Student: An arginine stands out at this site, projecting from a helix between acidic neighbours. It belongs to our target, a thioredoxin family protein from Fusobacteriaceae.

Target: MTFKELFQVGQKFEDYVEVASQGERERIPKNYSRIELPMDLIDEIKEIQDRVYILASGEMWCPDCQLNITVAKKITEINDNIKLSIISLGRGRKYLMPLLNLEEFKIPTMVILDKNFNQLGLFLEQPKTAKELEKNAENELFYLKGNFLNDTARELVQLIKG

Starting nanobody: QVQLQESGGGLVQAGSSLRLACAATGSTSSIQIMGWYRQAPGKQRGMVAIITLDGGALYADSVKGRFTISRDNAKNTVYLQMNSLKPEDTATYYCHALGVYRGGRGVTTDNYWGQGTQVTVSS

In silico complex, binder last:
């Protein structure tokens, strides 16, 4: 399957959230409310004039997906030129992993696509600032509390603008 | 390039306070995380505190409740308020900044370090 075909068969964020368990669905308003984008970043998002597609592979049971796909959704609400479609881990592993030439497939995987569905960028799992933290329980909790949500937004904007 | 300049170190008695400052200059728009690390002779450099652009702060267990990190994004400056200092806090304190840049299909990071400032706590 192509990037375009995968985008077309994916779910809107609202449908992606609706199929989750009640506990999983309840976390989305909490994560959404934690996203407080600074005005300069909002302005950068609004300046994007071309159509952009974000194709995400993810699952509601995945905490990284709950955090980072919700950021992508917030960005689409700021600028209607930016569209989001979400496919399952299973479809991601079967069809998206080969297209990206990845040796392993982890979620979320978010592919940034231009108006012609050519790849502009790739976001894997977590923002780079969170990945730089030493791996321990305290640092993981710091991340899970949403301290890097705006870093995800900054990274996605960098991938869009180039 | 980003350049980091620390200030505020010195020799103090146990129980005293010190405030470190670190100013970033150069291509500072890429900086997302700033922080403080310390290294005593014969030991590895360890994290003391970090702070995100948005004010989220993370501390080493050994300094929680005694040290406070803050930043002034307009001045590109990070501060470390060190209260109730102990002899085991004696170290060279290094300012750190993490820059994030577009690279290939994703983003890349660069690490910037200050020259260090000595903090010595006598009993």

How does the binder meet it?

Tutor: That is target R154, which touches binder L53 and forms a salt bridge with binder D54, both in CDR2. Numbering runs sequentially along each chain, not by an antibody scheme. Every structure and outcome here is computed, and no affinity is measured. Each round alters the binder and is compared with the incumbent, the best design so far.

Student: What comes of L98->P with G106->S, both in CDR3?

Tutor: A large predicted loss. Binder L98 rests against target T129 and E132, while G106 grazes target L122 and L159. The variant has no reliable placement. Proline may distort the loop or serine may crowd it, but their effects cannot be separated.

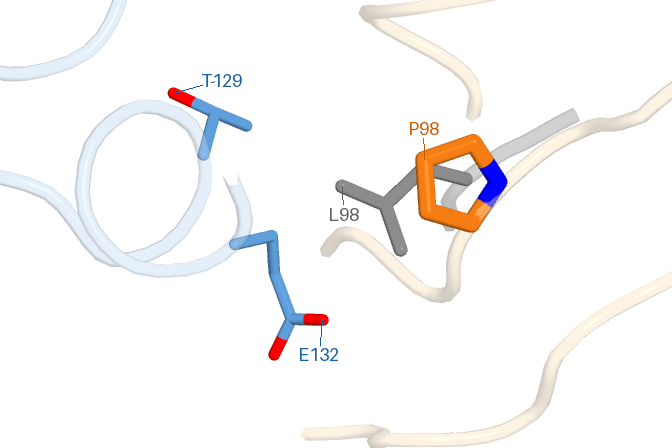
L98->P laid onto the earlier pose near T129 and E132, with the old side chain gray, the new one orange and target residues blue. Throughout, dashed lines are the polar contacts of just the one model drawn; the text follows the consensus of the predictions, so the two can differ.

Student: And G106->P alone?

Tutor: It is predicted to bind more weakly. Proline makes no consistent contact, and binder R102 loses its hydrogen bonds to the backbone of target L120, Q158 and L159. Binder Y101 and R105 find new hydrogen bonds, apparently without compensating. The loop may need glycine's flexibility to position R102.

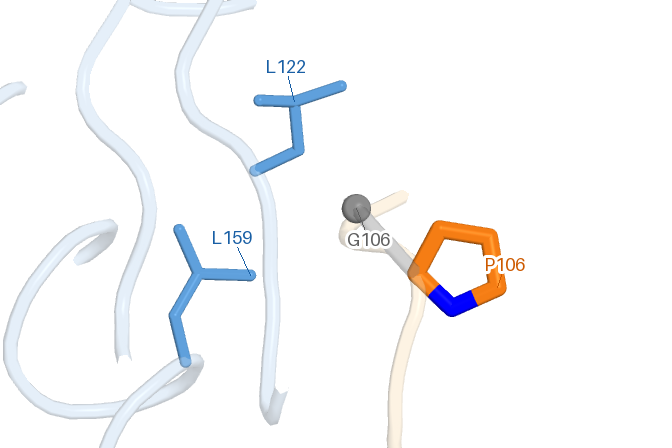
G106->P with target L122 and L159.

Student: What about T52->G in CDR2?

Tutor: The predicted loss is large. Threonine lies against target F142 and F148, and with glycine the binder finds no dependable pose. Removing the side chain probably leaves those aromatic rings uncovered and loosens the loop.

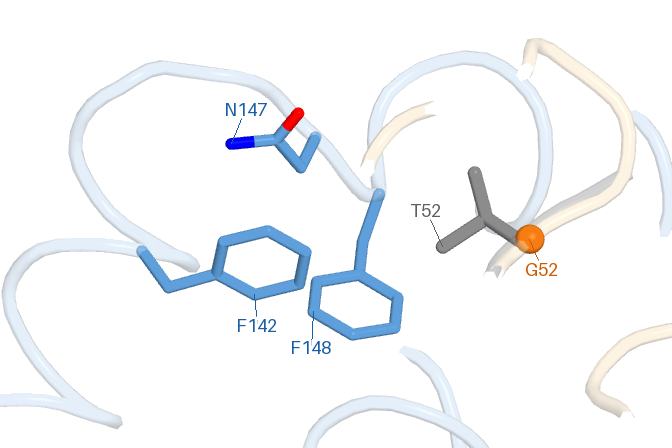
T52->G laid onto the earlier pose, with target F142, N147 and F148.

Student: How does T109->S fare in CDR3?

Tutor: It is predicted to bind more tightly and becomes the incumbent. Serine keeps threonine's contact with target K128 and its hydrogen bond to target E132, while binder V100 now reaches K128 too. Perhaps dropping the methyl group lets the loop settle closer.

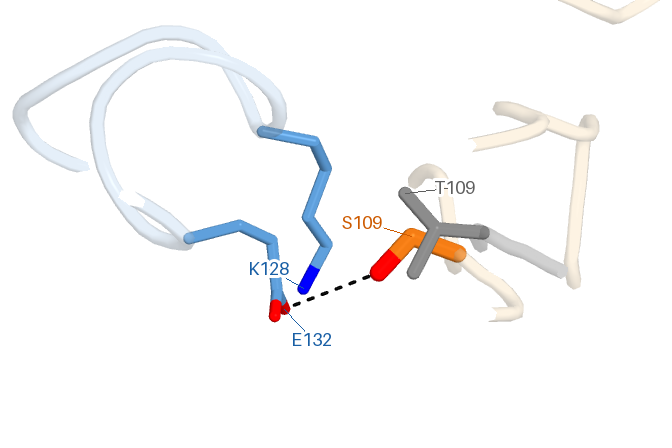
T109->S with target K128 and E132.

Student: Next come Q32->Y in CDR1 and R105->Y in CDR3.

Tutor: Together they give a predicted gain, and both are carried forward. Binder Q32 touches target T129, whereas Y32 also reaches D151 and R154. Y105 gives up arginine's hydrogen bond to target Q119 but lies along Q119, L120 and G121, keeping the backbone hydrogen bond with L122. Binder V100 adds contact with target E155. Broad rings plausibly cover more surface, though neither can be credited alone.

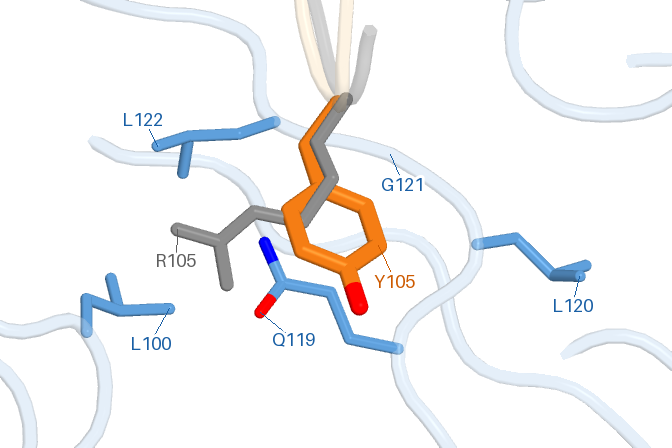
R105->Y with target L100, Q119, L120, G121 and L122.

Student: What does D54->L do in CDR2?

Tutor: It is predicted to bind far more weakly. Aspartate hydrogen-bonds to target N150 and pairs with R154, despite the like charge of target D151 nearby. Leucine can do neither and holds no lasting contact. The pose shifts, and binder V100, R102 and S109 lose interactions too, suggesting that the aspartate helps position the whole binder.

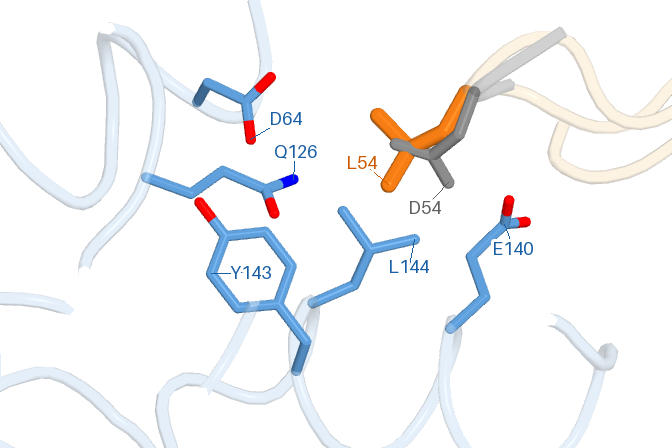
D54->L, with the old binder laid onto the new pose near target D64, Q126, E140, Y143 and L144.

Student: Suppose we combine Y32->V and Y105->E.

Tutor: That brings a large predicted loss, with no trustworthy pose. Valine probably cannot span target T129, D151 and R154 as tyrosine does, and glutamate puts a charge beside the uncharged stretch from target Q119 to L122. Either could be responsible.

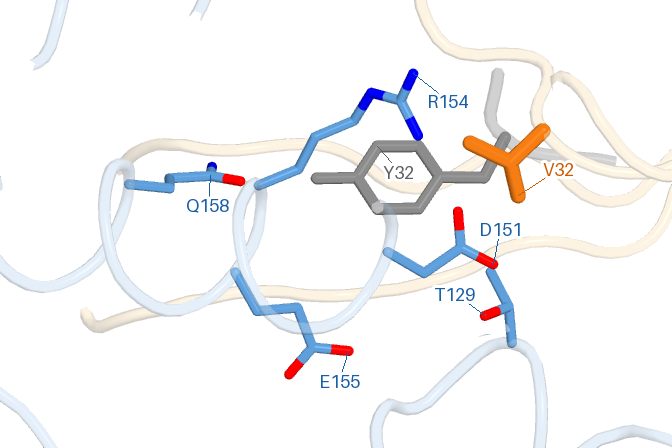
Y32->V with target T129, D151, R154, E155 and Q158.

Student: And L58->I in CDR2 with Y105->M?

Tutor: This pair is predicted to bind much more weakly. Isoleucine keeps leucine's contacts with target E138 and F142 and adds N139, while binder T52 slips off F142. Methionine retains target Q119 and the backbone bond with L122 but loses L120 and G121. A flat ring may suit that strand better, although these modest changes hardly explain so large a drop.

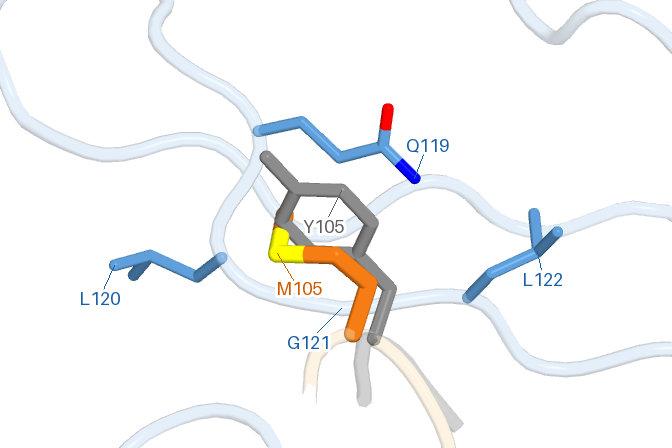
Y105->M with target Q119, L120, G121 and L122.

Student: What happens with Y32->H and V107->R, in CDR1 and CDR3?

Tutor: The prediction is a heavy loss, and the binder's placement becomes uncertain. Binder V107 nestles against target K128 and E155. Arginine might pair with the glutamate, but it also brings bulk and positive charge beside the lysine. Histidine meanwhile shortens the reach of position 32, so the cause is unresolved.

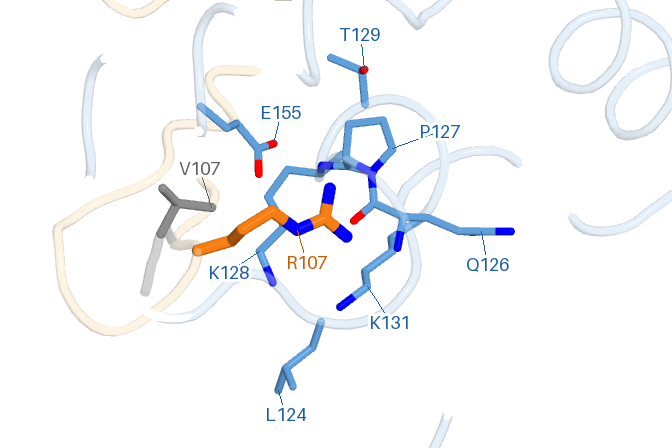
V107->R laid onto the earlier pose, with target L124, Q126, P127, K128, T129, K131 and E155.

Student: How about L53->D, beside target R154?

Tutor: It is predicted to bind far more weakly, and no convincing pose emerges. Leucine leans on R154, whose long side chain offers nonpolar surface as well as charge. Aspartate likely forfeits that packing while adding negative charge next to binder D54.

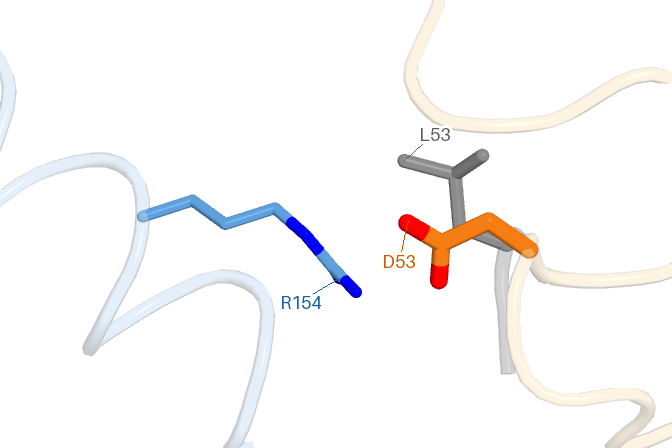
L53->D laid onto the earlier pose, with target R154.

Student: What if the substitution is T52->D?

Tutor: Again a large predicted loss, without a settled pose. Target F142 and F148 offer a carboxylate no partner to replace the water it would shed. Taken with the glycine result, this suggests a need for a compact side chain with some nonpolar surface.

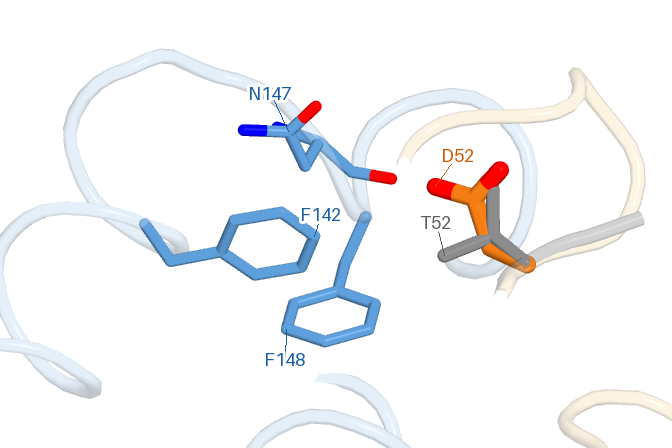
T52->D laid onto the earlier pose, with target F142, N147 and F148.

Student: And Y32->Q together with T52->D?

Tutor: Predicted binding is far weaker, and the pose stays unresolved. Restoring glutamine removes the ring that reaches target D151 and R154. But T52->D alone already disrupts the modelled complex, so we learn little about position 32.

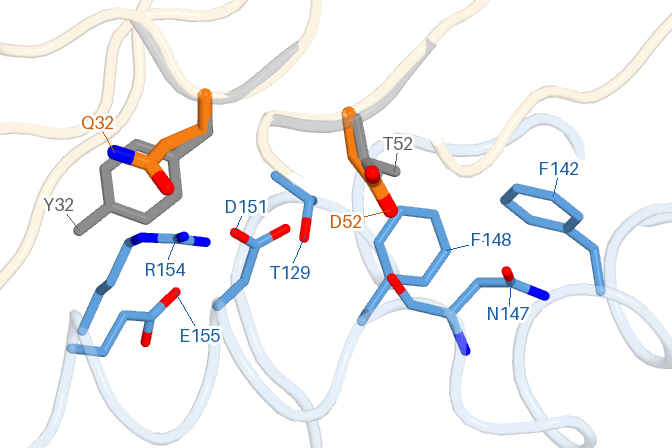
Y32->Q and T52->D laid onto the earlier pose, with target T129, F142, N147, F148, D151, R154 and E155.

Student: What follows from I33->V in CDR1 and L58->M in CDR2?

Tutor: A predicted loss. In the incumbent, binder I33 touches target T129 and F148, and the shorter valine keeps only T129. Methionine holds target F142 but trades E138 for N139, while binder R102 gains contact with target G162. Thinner coverage of the aromatic patch may contribute, though neither substitution is isolated.

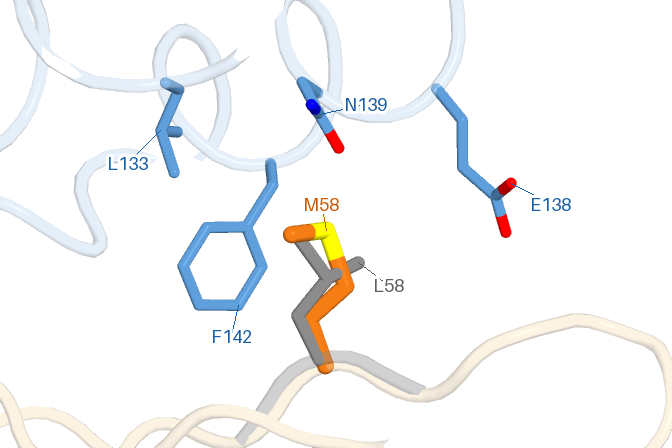
L58->M with target L133, E138, N139 and F142.

Student: Consider G56->H in CDR2 with L98->Y in CDR3.

Tutor: The variant is predicted to bind much more weakly. Glycine only brushes target F142 and N147, whereas histidine hydrogen-bonds to N147. Tyrosine keeps target T129 and E132 and bonds to the backbone of K128. However, binder S109 loses its hydrogen bond to E132, and binder T52 leaves F142. The extra bulk may displace neighbours, so new contacts need not mean improvement.

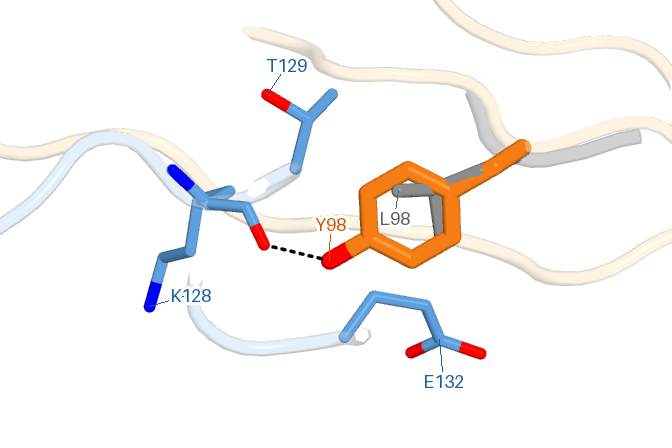
L98->Y with target K128, T129 and E132.

Student: What about L53->Q with L98->R?

Tutor: They produce a large predicted loss. The binder adopts a different pose, where glutamine has no stable partner and arginine leaves target T129 and E132 for salt bridges with target D64 and E140 and contact with L144. Replacing both leucines with polar residues probably undermines the original fit.

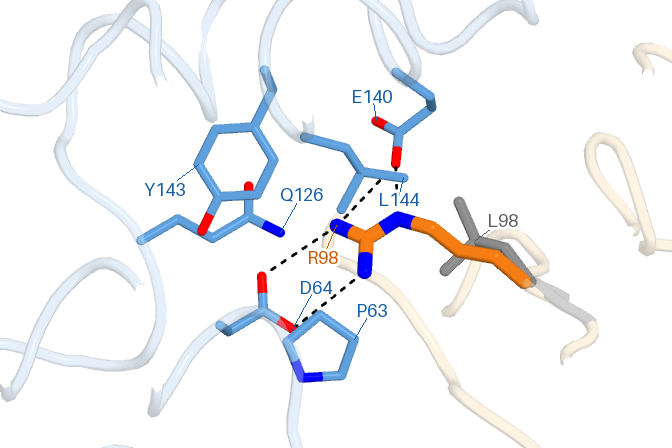
L98->R, with the old binder laid onto the new pose near target P63, D64, Q126, E140, Y143 and L144.

Student: And T52->Q in CDR2 with R102->W in CDR3?

Tutor: Far weaker binding is predicted, with no credible pose. Tryptophan cannot reproduce the hydrogen-bond network of binder R102 with the backbone of target L120, Q158 and L159. Glutamine is also longer and more polar than the threonine against target F142 and F148. Either change might suffice.

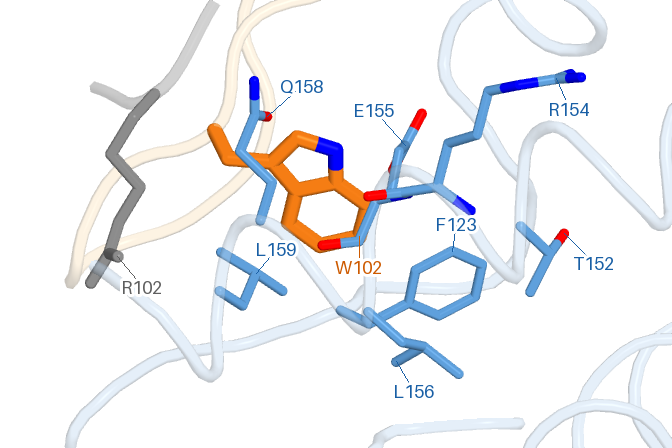
R102->W laid onto the earlier pose, with target F123, T152, R154, E155, L156, Q158 and L159.

Student: How do I33->L in CDR1 and G56->N in CDR2 fare?

Tutor: They are predicted to bind more tightly, and both enter the incumbent. Asparagine lies against target N147 and hydrogen-bonds to its backbone, which glycine does not. Leucine only skims target T129, L133 and F148, but binder I50 now meets L133. Binder R102 adds a backbone bond to target Q158 and contact with G162. The gain may reflect this wider resettling, and belongs to the pair. Binder T52 leaves F142 here too, so that contact seems dispensable.

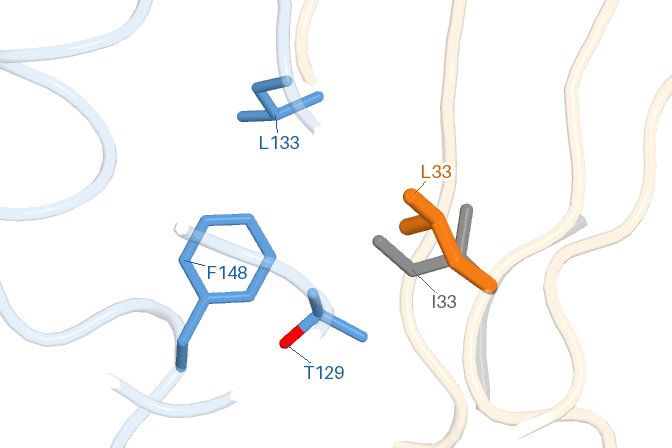
I33->L with target T129, L133 and F148.

Student: Which design is best overall?

Tutor: This incumbent, carrying Q32->Y, I33->L, G56->N, R105->Y and T109->S. It is predicted to bind far more tightly than the start, with a confidently modelled interface.

Final nanobody: QVQLQESGGGLVQAGSSLRLACAATGSTSSIYLMGWYRQAPGKQRGMVAIITLDGNALYADSVKGRFTISRDNAKNTVYLQMNSLKPEDTATYYCHALGVYRGGYGVTSDNYWGQGTQVTVSS

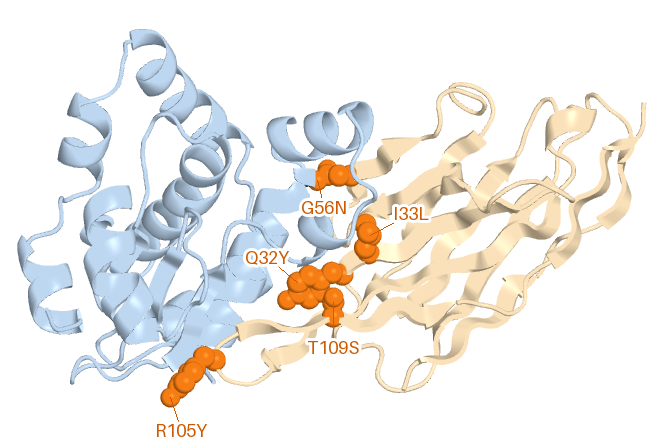
The final complex, with the target pale blue, the binder pale orange and side chains that differ from the start as orange spheres.

Student: So what does this target want from a binder?

Tutor: The predictions favor a CDR2 with compact threonine at 52 against target F148, leucine at 53 against R154, and aspartate at 54 pairing with R154 and N150. Single substitutions support those choices, as they do glycine over proline at 106 and serine at 109 beside target K128 and E132.

On evidence from paired changes, they also favor tyrosines at binder 32 and 105 to cover the target's helical surface and strand, asparagine at 56 for target N147, and arginine at 102 for the target's backbone. Aliphatic side chains suit binder 33, 58, 98 and 107. They disfavor acid at 52 or 53, stripping the side chain from 52, making 54 hydrophobic, and proline at the tested CDR3 positions. Added bulk or charge at 98 and 107 appears only in predicted losses, even where an opposite charge lies nearby.